# Substitutions in a minibinder against RimM

The target, ribosome maturation factor RimM from Eubacteriales (possibly one domain of it): MKATFNMGKIVNSHGIKGEVRIYPYTDDLNKFEEFDYLLIEGEGEKKFEVESSRVHKNMVLLKFKAFNDINEITRFKEKNIYIYREDAKDDGEGHYIVDLIGCAILDEQRTEVGILEDVLQNTAQDLYVIKQPNGNRFYLPVVDDFVKRVDLDKREIIVHIIEGLIE

The 65-residue starting binder: QSEAERLRERLKELAKAIMETDREVKELKKDPGKAELVARKEKELDRLVNEYAKTYKEYDKALKQ

Predicted complex (target, then binder):
Amino acid sequence: MKATFNMGKIVNSHGIKGEVRIYPYTDDLNKFEEFDYLLIEGEGEKKFEVESSRVHKNMVLLKFKAFNDINEITRFKEKNIYIYREDAKDDGEGHYIVDLIGCAILDEQRTEVGILEDVLQNTAQDLYVIKQPNGNRFYLPVVDDFVKRVDLDKREIIVHIIEGLIE
Amino acid sequence: QSEAERLRERLKELAKAIMETDREVKELKKDPGKAELVARKEKELDRLVNEYAKTYKEYDKALKQ
């Protein structure tokens, strides 16, 4: 099977005319407008053509050409969606969340803080979920003041840690 | 008792609430019959994340005074 990017997860329907609401696994939500198709988990290598998409409150509302009724898409709830890596048009904007997961989190002195376990997306502000070596979780707002550098070649993210929040 | 100490304690409270609510959402999503409850919990999680991020920035500012 060809390599894929996990672009997100269908979390619910939107309306009654076959739109799906997608929790995106990329920090560049406009990227979805560039895809001609997506693969759906459990549907093999079948390409589902995309009719339209739009950003709504840190989510993506997406219409597949094949589906025009809520009853046709309810079975896809909680399914991941993919694109083949060869078809992803990477213009250098943002990073896919799935590529960020597992990166080492280092402070500005390059001391290990933990591992990026998840990203909690929000309409106004995303948070990194950092699992510390002791097993505790630390939450960090994703803004330039606190996230200083993302290096996917080294799989490292440099952050600014505010005094008193990490034990 | 300082503003910074108050904000730090609030961040600890919010972090615990975020962890618990996120866990509940993930567990409830395993049951298709609970979609309405999942939606309510996702909205609560969204509110908590937003408040955490705002409070985090306020704490940063308070420490720089």
């Amino acid at each position: 099977m060809k390599a894929t990017f996990n672009m997100g997860k269908i979390v619910n329907s939107h309306g009654i005319k076959g739109e799906v609401r997608i929790y995106p696994y990329t920090d560049d939500l406009n990227k979805f407008e560039e895809f001609d198709y997506l693969l759906i988990e459990g549907e093999g290598e079948k390409k589902f053509e995309v009719e339209s998409s739009r950003v709504h409150k840190n989510m993506v509302l997406l219409k597949f050409k094949a589906f025009n009724d809520i009853n046709e898409i309810t079975r896809f709830k909680e399914k991941n969606i993919y694109i083949y890596r060869e078809d992803a048009k990477d213009d250098g904007e943002g990073h896919y969340i799935v590529d960020l997961i597992g990166c080492a989190i280092l402070d500005e002195q390059r001391t290990e803080v933990g591992i990026l376990e998840d990203v909690l997306q929000n309409t106004a502000q995303d948070l990194y979920v950092i699992k510390q070596p002791n097993g505790n979780r630390f939450y960090l707002p994703v803004v330039d003041d606190f996230v200083k550098r993302v290096d996917l070649d080294k799989r490292e993210i440099i952050v600014h840690i505010i005094e008193g929040l990490i034990e | 008792q300082s503003e910074a100490e108050r904000l730090r304690e609030r961040l600890k409270e919010l972090a615990k609430a975020i962890m618990e609510t996120d866990r509940e959402v993930k567990e409830l999503k395993k049951d298709p019959g609970k979609a309405e409850l999942v939606a309510r919990k996702e909205k609560e999680l969204d509110r908590l994340v937003n408040e955490y991020a705002k409070t985090y920035k306020e704490y940063d500012k308070a420490l720089k005074q």

The binder met the target with two helices. Helix 1 lay against target Y139, G164 and L165 and approached D118. Helix 2 ran from the target's N122–Q125 loop, past L127, to a hydrophobic patch around P141, F146 and I162.

All structures and binding effects here were computed, with no experimental test. Each mutant was built on the current lead, the best design so far, and compared with it. Substitutions came in groups, so none could be judged alone.

## A15W/K26A/A35V

With A15W/K26A/A35V in place, predicted binding was much weaker than for the starting design. In helix 1, W15 spread beyond target Y139 to R137 and F138, but A26 could not keep lysine's salt bridge with target D118. V35 only grazed the target. Binder V49 also lost target L120, and binder K57 its hydrogen bond to Q125, suggesting that the bulky tryptophan may have unsettled helix 2.

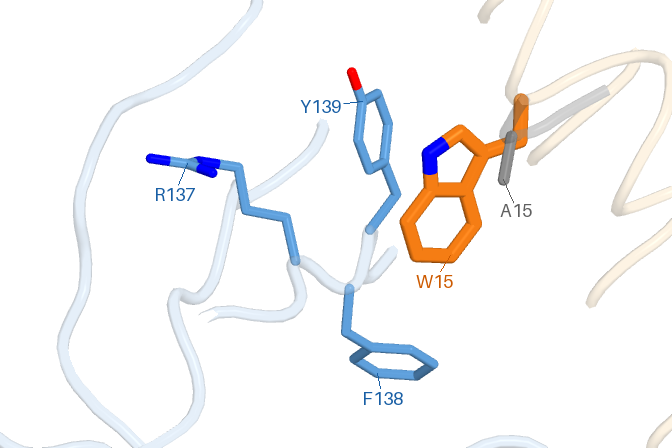
A15W beside target R137, F138 and Y139, with the old side chain gray, the new one orange and target residues blue. In every panel, a dashed line is a polar contact in that particular model; the discussion ignores those that don't recur across predictions.

## K29D/D46A/Y52M

By the model's reckoning, K29D/D46A/Y52M was a far weaker binder than the current lead. In helix 2, D46 had hydrogen-bonded to target N122 through both backbone and side chain, whereas alanine merely rested against it. M52 still touched target Y139 but gave up tyrosine's contact with L127 and its hydrogen bond to the Y139 backbone. Position 29 made no lasting contact either way, so the helix 2 losses were the likelier cause.

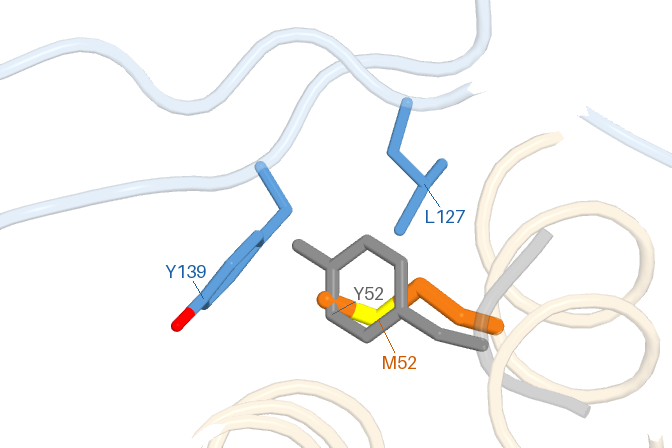
Y52M with target L127 and Y139.

## K26L/Y52F/D60N

For K26L/Y52F/D60N, the forecast was worse binding. F52 kept the ring against target L127 and Y139 but lacked the hydroxyl that had bonded to the target backbone. L26 forfeited the salt bridge to target D118, while N60 packed as aspartate had. The two missing polar links probably outweighed a new hydrogen bond from binder D46 to target T123.

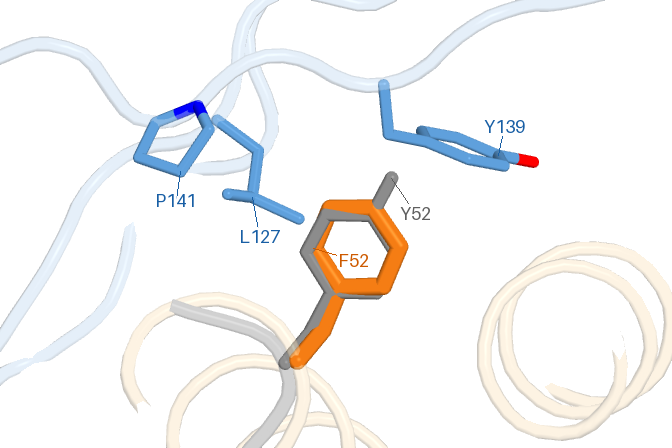
Y52F among target L127, Y139 and P141.

## E20Q/D46K/N50E

With E20Q/D46K/N50E, the binder plausibly held the target far less well in the model. The longer K46 hydrogen-bonded to target T123 and abandoned both bonds to N122. E50 settled against target A124, and position 20 stayed outside the interface. A bond to the neighboring loop residue was apparently a poor exchange for the hold on N122.

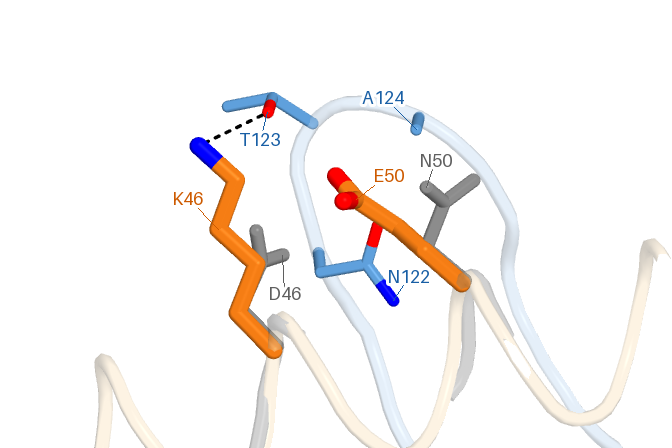
D46K and N50E near target N122, T123 and A124, with the old binder laid onto the new pose.

## K26L/Y56W/K57F

Carrying K26L/Y56W/K57F, the binder formed a much weaker predicted interaction than the current lead. Y56 had sat at the center of the target's hydrophobic patch; tryptophan kept most of those neighbors but lost F138. F57 traded a hydrogen bond to target Q125 for packing on V143 and F146, and L26 again dropped the D118 salt bridge. Added hydrophobic bulk did not appear to make up for these losses.

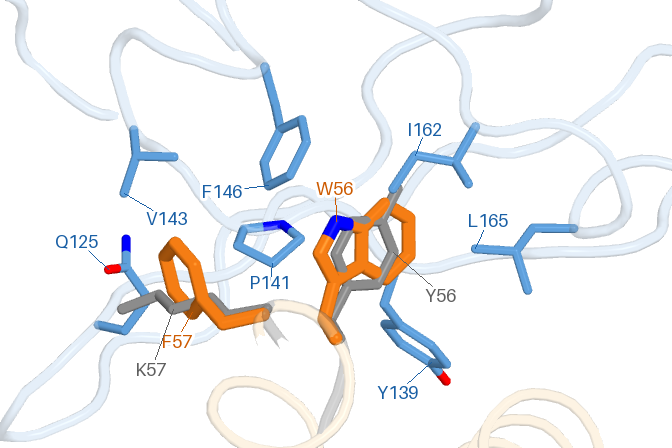
Y56W and K57F among target residues including Q125, P141, V143 and F146, with the old binder laid onto the new pose.

## D22S/D46E/Y56L

Once D22S/D46E/Y56L was introduced, computed binding fell far below that of the current lead. S22 removed a negative charge near target D118, in principle a relief. However, the smaller L56 no longer reached target F138 or L140, and E46, one methylene longer than aspartate, hydrogen-bonded to T123 instead of N122. An underfilled patch and a loosened loop could both have contributed.

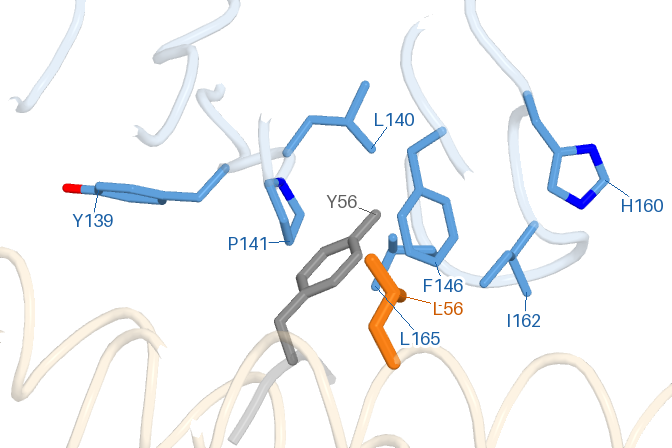
Y56L among target residues including L140, P141, F146 and I162.

## R8Q/D46Y/K57D

The model rated R8Q/D46Y/K57D a much weaker binder, and its pose shifted. Q8 gained a hydrogen bond to the backbone of target G164. Y46 kept the backbone bond to target N122 but lost the side-chain bond. D57 gave up target Q125 and placed a negative charge near D145, a probable source of repulsion.

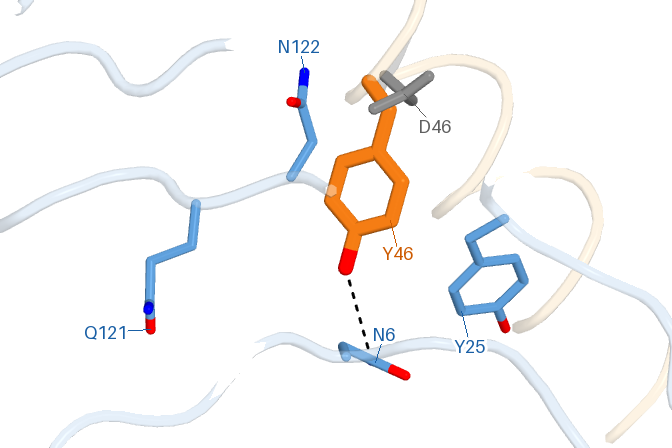
D46Y near target Q121 and N122, with the old binder laid onto the new pose.

## M19I/Y52M/L63H

In short, M19I/Y52M/L63H likely bound far worse, as modeled. There were local gains: I19 packed on target Y139, and H63 hydrogen-bonded to the E163 backbone. M52 touched both L127 and Y139 this time but could not replace tyrosine's hydrogen bond. Binder I18 also lost Y139, and binder D46 lost both bonds to N122 despite being unchanged. Substitutions could thus disturb contacts well away from their own positions.

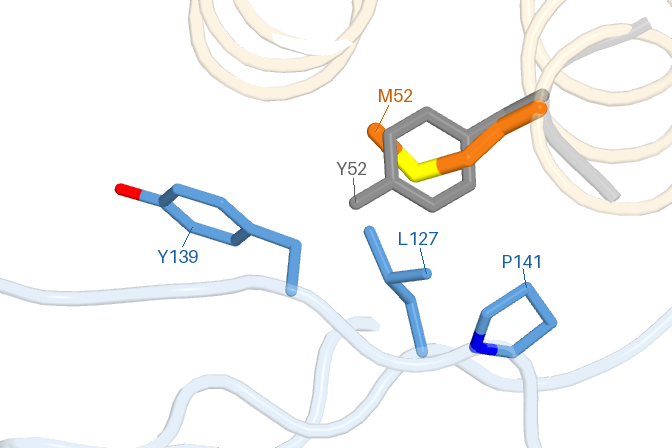
Y52M with target L127, Y139 and P141, with the old binder laid onto the new pose.

## L11P/D46R/D60N

With L11P/D46R/D60N, the expected grip on the target was much poorer. P11 still touched target L165, but proline lacks a backbone NH and may have strained helix 1. R46 retained the backbone bond to target N122 without the side-chain bond, and binder V49 lost touch with N122. N60 kept aspartate's packing on target F146 and I162.

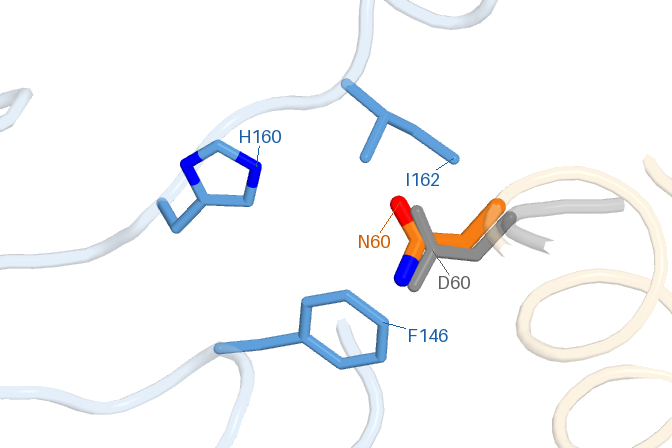
D60N beside target F146, H160 and I162.

## D46Q/V49I/N50S

Carrying D46Q/V49I/N50S, the binder made a stronger predicted interaction than the current lead. Q46 preserved both hydrogen bonds to target N122 and added one to the Q121 backbone. Glutamine is about as long as the glutamate tried earlier, but its amide can donate as well as accept hydrogen bonds, which may explain the fit. I49 offered a little more hydrophobic bulk to the same target L120, N122 and L127, and S50 added a hydrogen bond to N122. All three substitutions were carried forward in the new lead.

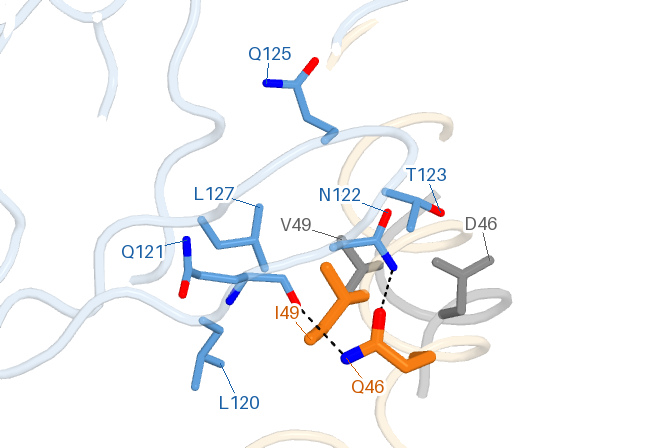
V49I and D46Q with target residues including L120, Q121, N122 and L127.

## E3R/E36A/Y56V

With E3R/E36A/Y56V in place, predicted binding was much weaker than for the new lead. No reliable pose emerged, so the new contacts could not be read. Neither glutamate had held the target, which cast suspicion on Y56V: valine was probably too short to fill the hydrophobic patch.

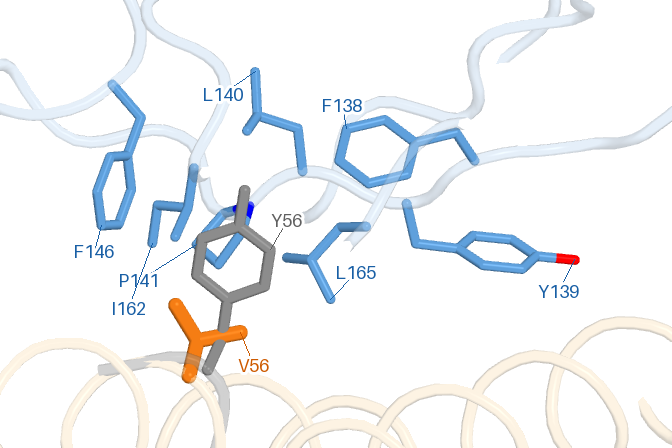
Y56V, laid onto the earlier design's pose, among target residues including F138, P141, F146 and I162.

## R8F/I18E/A53H

By the model's estimate, R8F/I18E/A53H was a far weaker binder, and its placement was uncertain. Judging from the lead, E18 would have put a charge where isoleucine packed on target Y139, and H53 a ring where alanine fitted against Q125 and P141. F8 replaced the arginine beside target G164. Without a dependable structure, the cause stayed open.

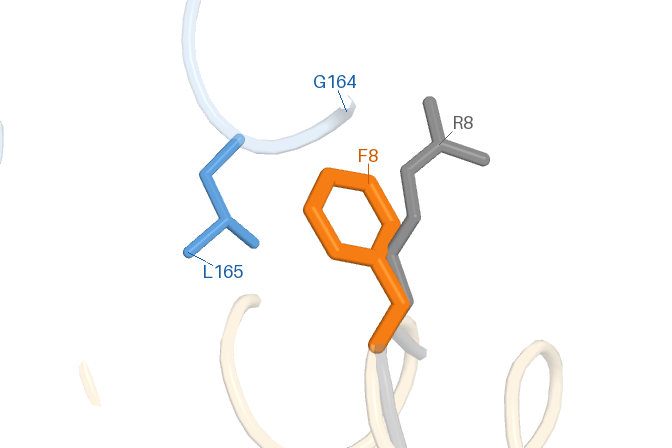
R8F near target G164 and L165, laid onto the earlier design's pose.

## R8T/I49Y/Y52I

The outlook for R8T/I49Y/Y52I was much worse predicted binding, again without a trustworthy pose. Tyrosine may have been too large for the space I49 occupied by target L120 and L127. I52 lacked both the ring and the hydroxyl that had engaged target Y139, and T8 shortened the side chain that had reached G164.

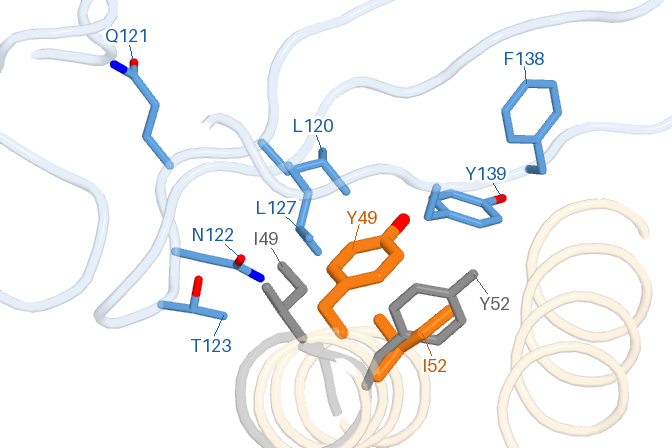
I49Y and Y52I with target residues including L120, N122, L127 and Y139.

## D22A/S50D/Y56F

With D22A/S50D/Y56F, the binder plausibly bound far worse, and the model could not place it with confidence. A22 removed the like charge near target D118, D50 put a charge where serine had bonded to N122, and F56 lost only a hydroxyl. That hydroxyl had shown no hydrogen bond in the lead, so the known contacts did not readily explain so large a drop.

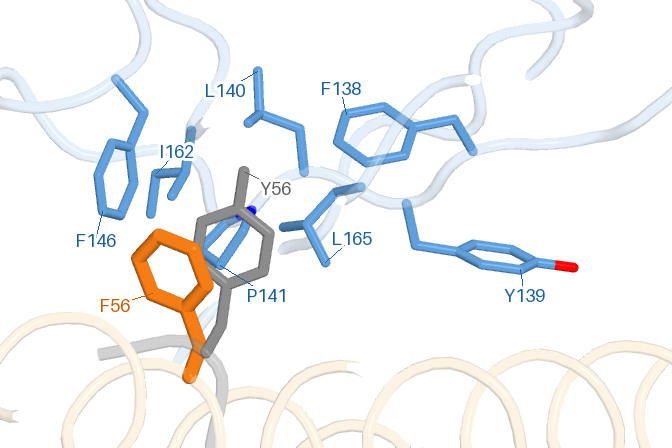
Y56F, laid onto the earlier design's pose, among target residues including F138, L140, F146 and I162.

## K12R/A53G/D60Y

Bearing K12R/A53G/D60Y, the binder formed a stronger computed interaction than the current lead. R12 made a salt bridge with target E167, where lysine had made no lasting contact. Y60 removed a negative charge near target D145 and packed on D145 and H160 as well as F146 and I162. G53 only brushed target Q125 and P141, but the room it left may have let the backbone of binder I49 form its new hydrogen bond to Q125. All three were kept in the new lead.

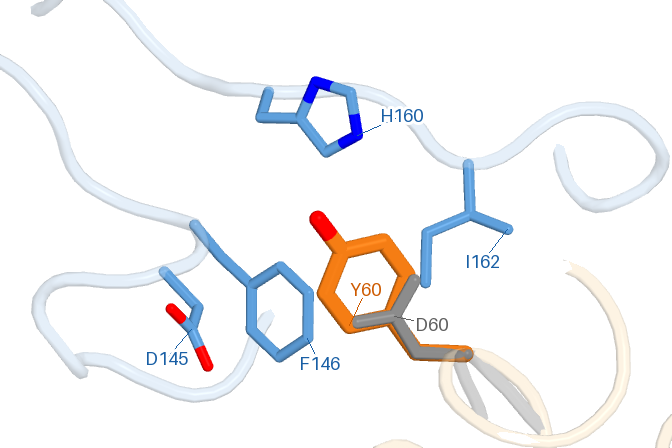
D60Y with target D145, F146, H160 and I162, with the old binder laid onto the new pose.

## A15I/D22N/Y59M

With A15I/D22N/Y59M in place, modeled binding was weaker than for the current lead. I15 added contact with target F138, and N22 removed the like charge near D118. M59 kept target I162 but lost L165 and tyrosine's hydrogen bond to the E163 backbone. Binder R12 also lost its salt bridge, and Y56 its contact with F138. New hydrogen bonds to the backbone of target I162–G164 apparently did not compensate.

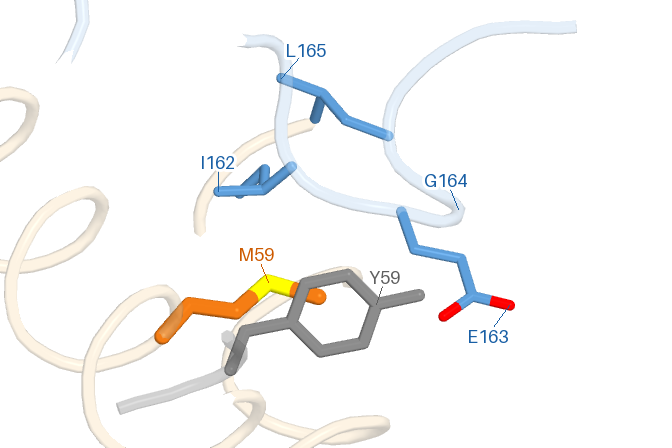
Y59M beside target I162, E163, G164 and L165.

## The overall best design

The best design combined D46Q/V49I/N50S with K12R/A53G/D60Y: QSEAERLRERLRELAKAIMETDREVKELKKDPGKAELVARKEKELQRLISEYGKTYKEYYKALKQ

It was predicted to bind better than the starting design, with a confidently modeled interface.

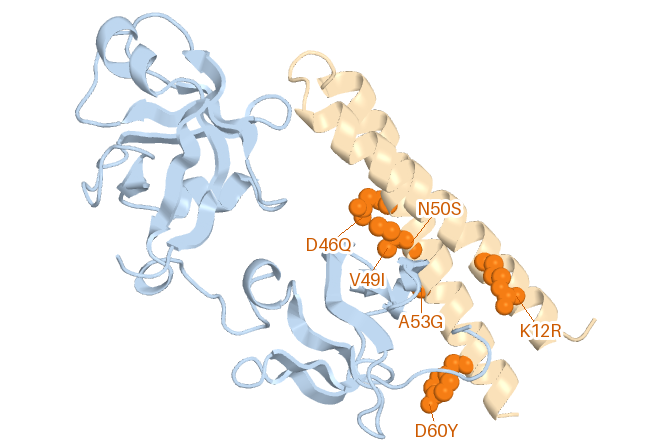
The whole final complex, with the target pale blue, the binder pale orange and side chains that differ from the start as orange spheres.

## What the target wanted

The predictions favored a row of tyrosines on binder helix 2. Y52 and Y59 combined packing with hydrogen bonds to the target backbone, Y56 filled the hydrophobic patch, and Y60 extended the coverage to target H160. At the target's N122 loop, they favored an amide at binder position 46, a branched aliphatic residue at 49 and small residues at 50 and 53. On helix 1, the best design kept nonpolar L11, A15 and I18 against target L165 and Y139, with basic R12 and K26 facing E167 and D118.

Every mutant that replaced binder Y52, Y56, Y59, K26 or K57 was predicted to bind worse, as was every one that lost the side-chain hydrogen bond from position 46 to target N122. With the caution that substitutions were always grouped, the predictions argued for preserving these features and for avoiding acidic residues near target D145, bulk at binder positions 15 and 53, and proline within helix 1.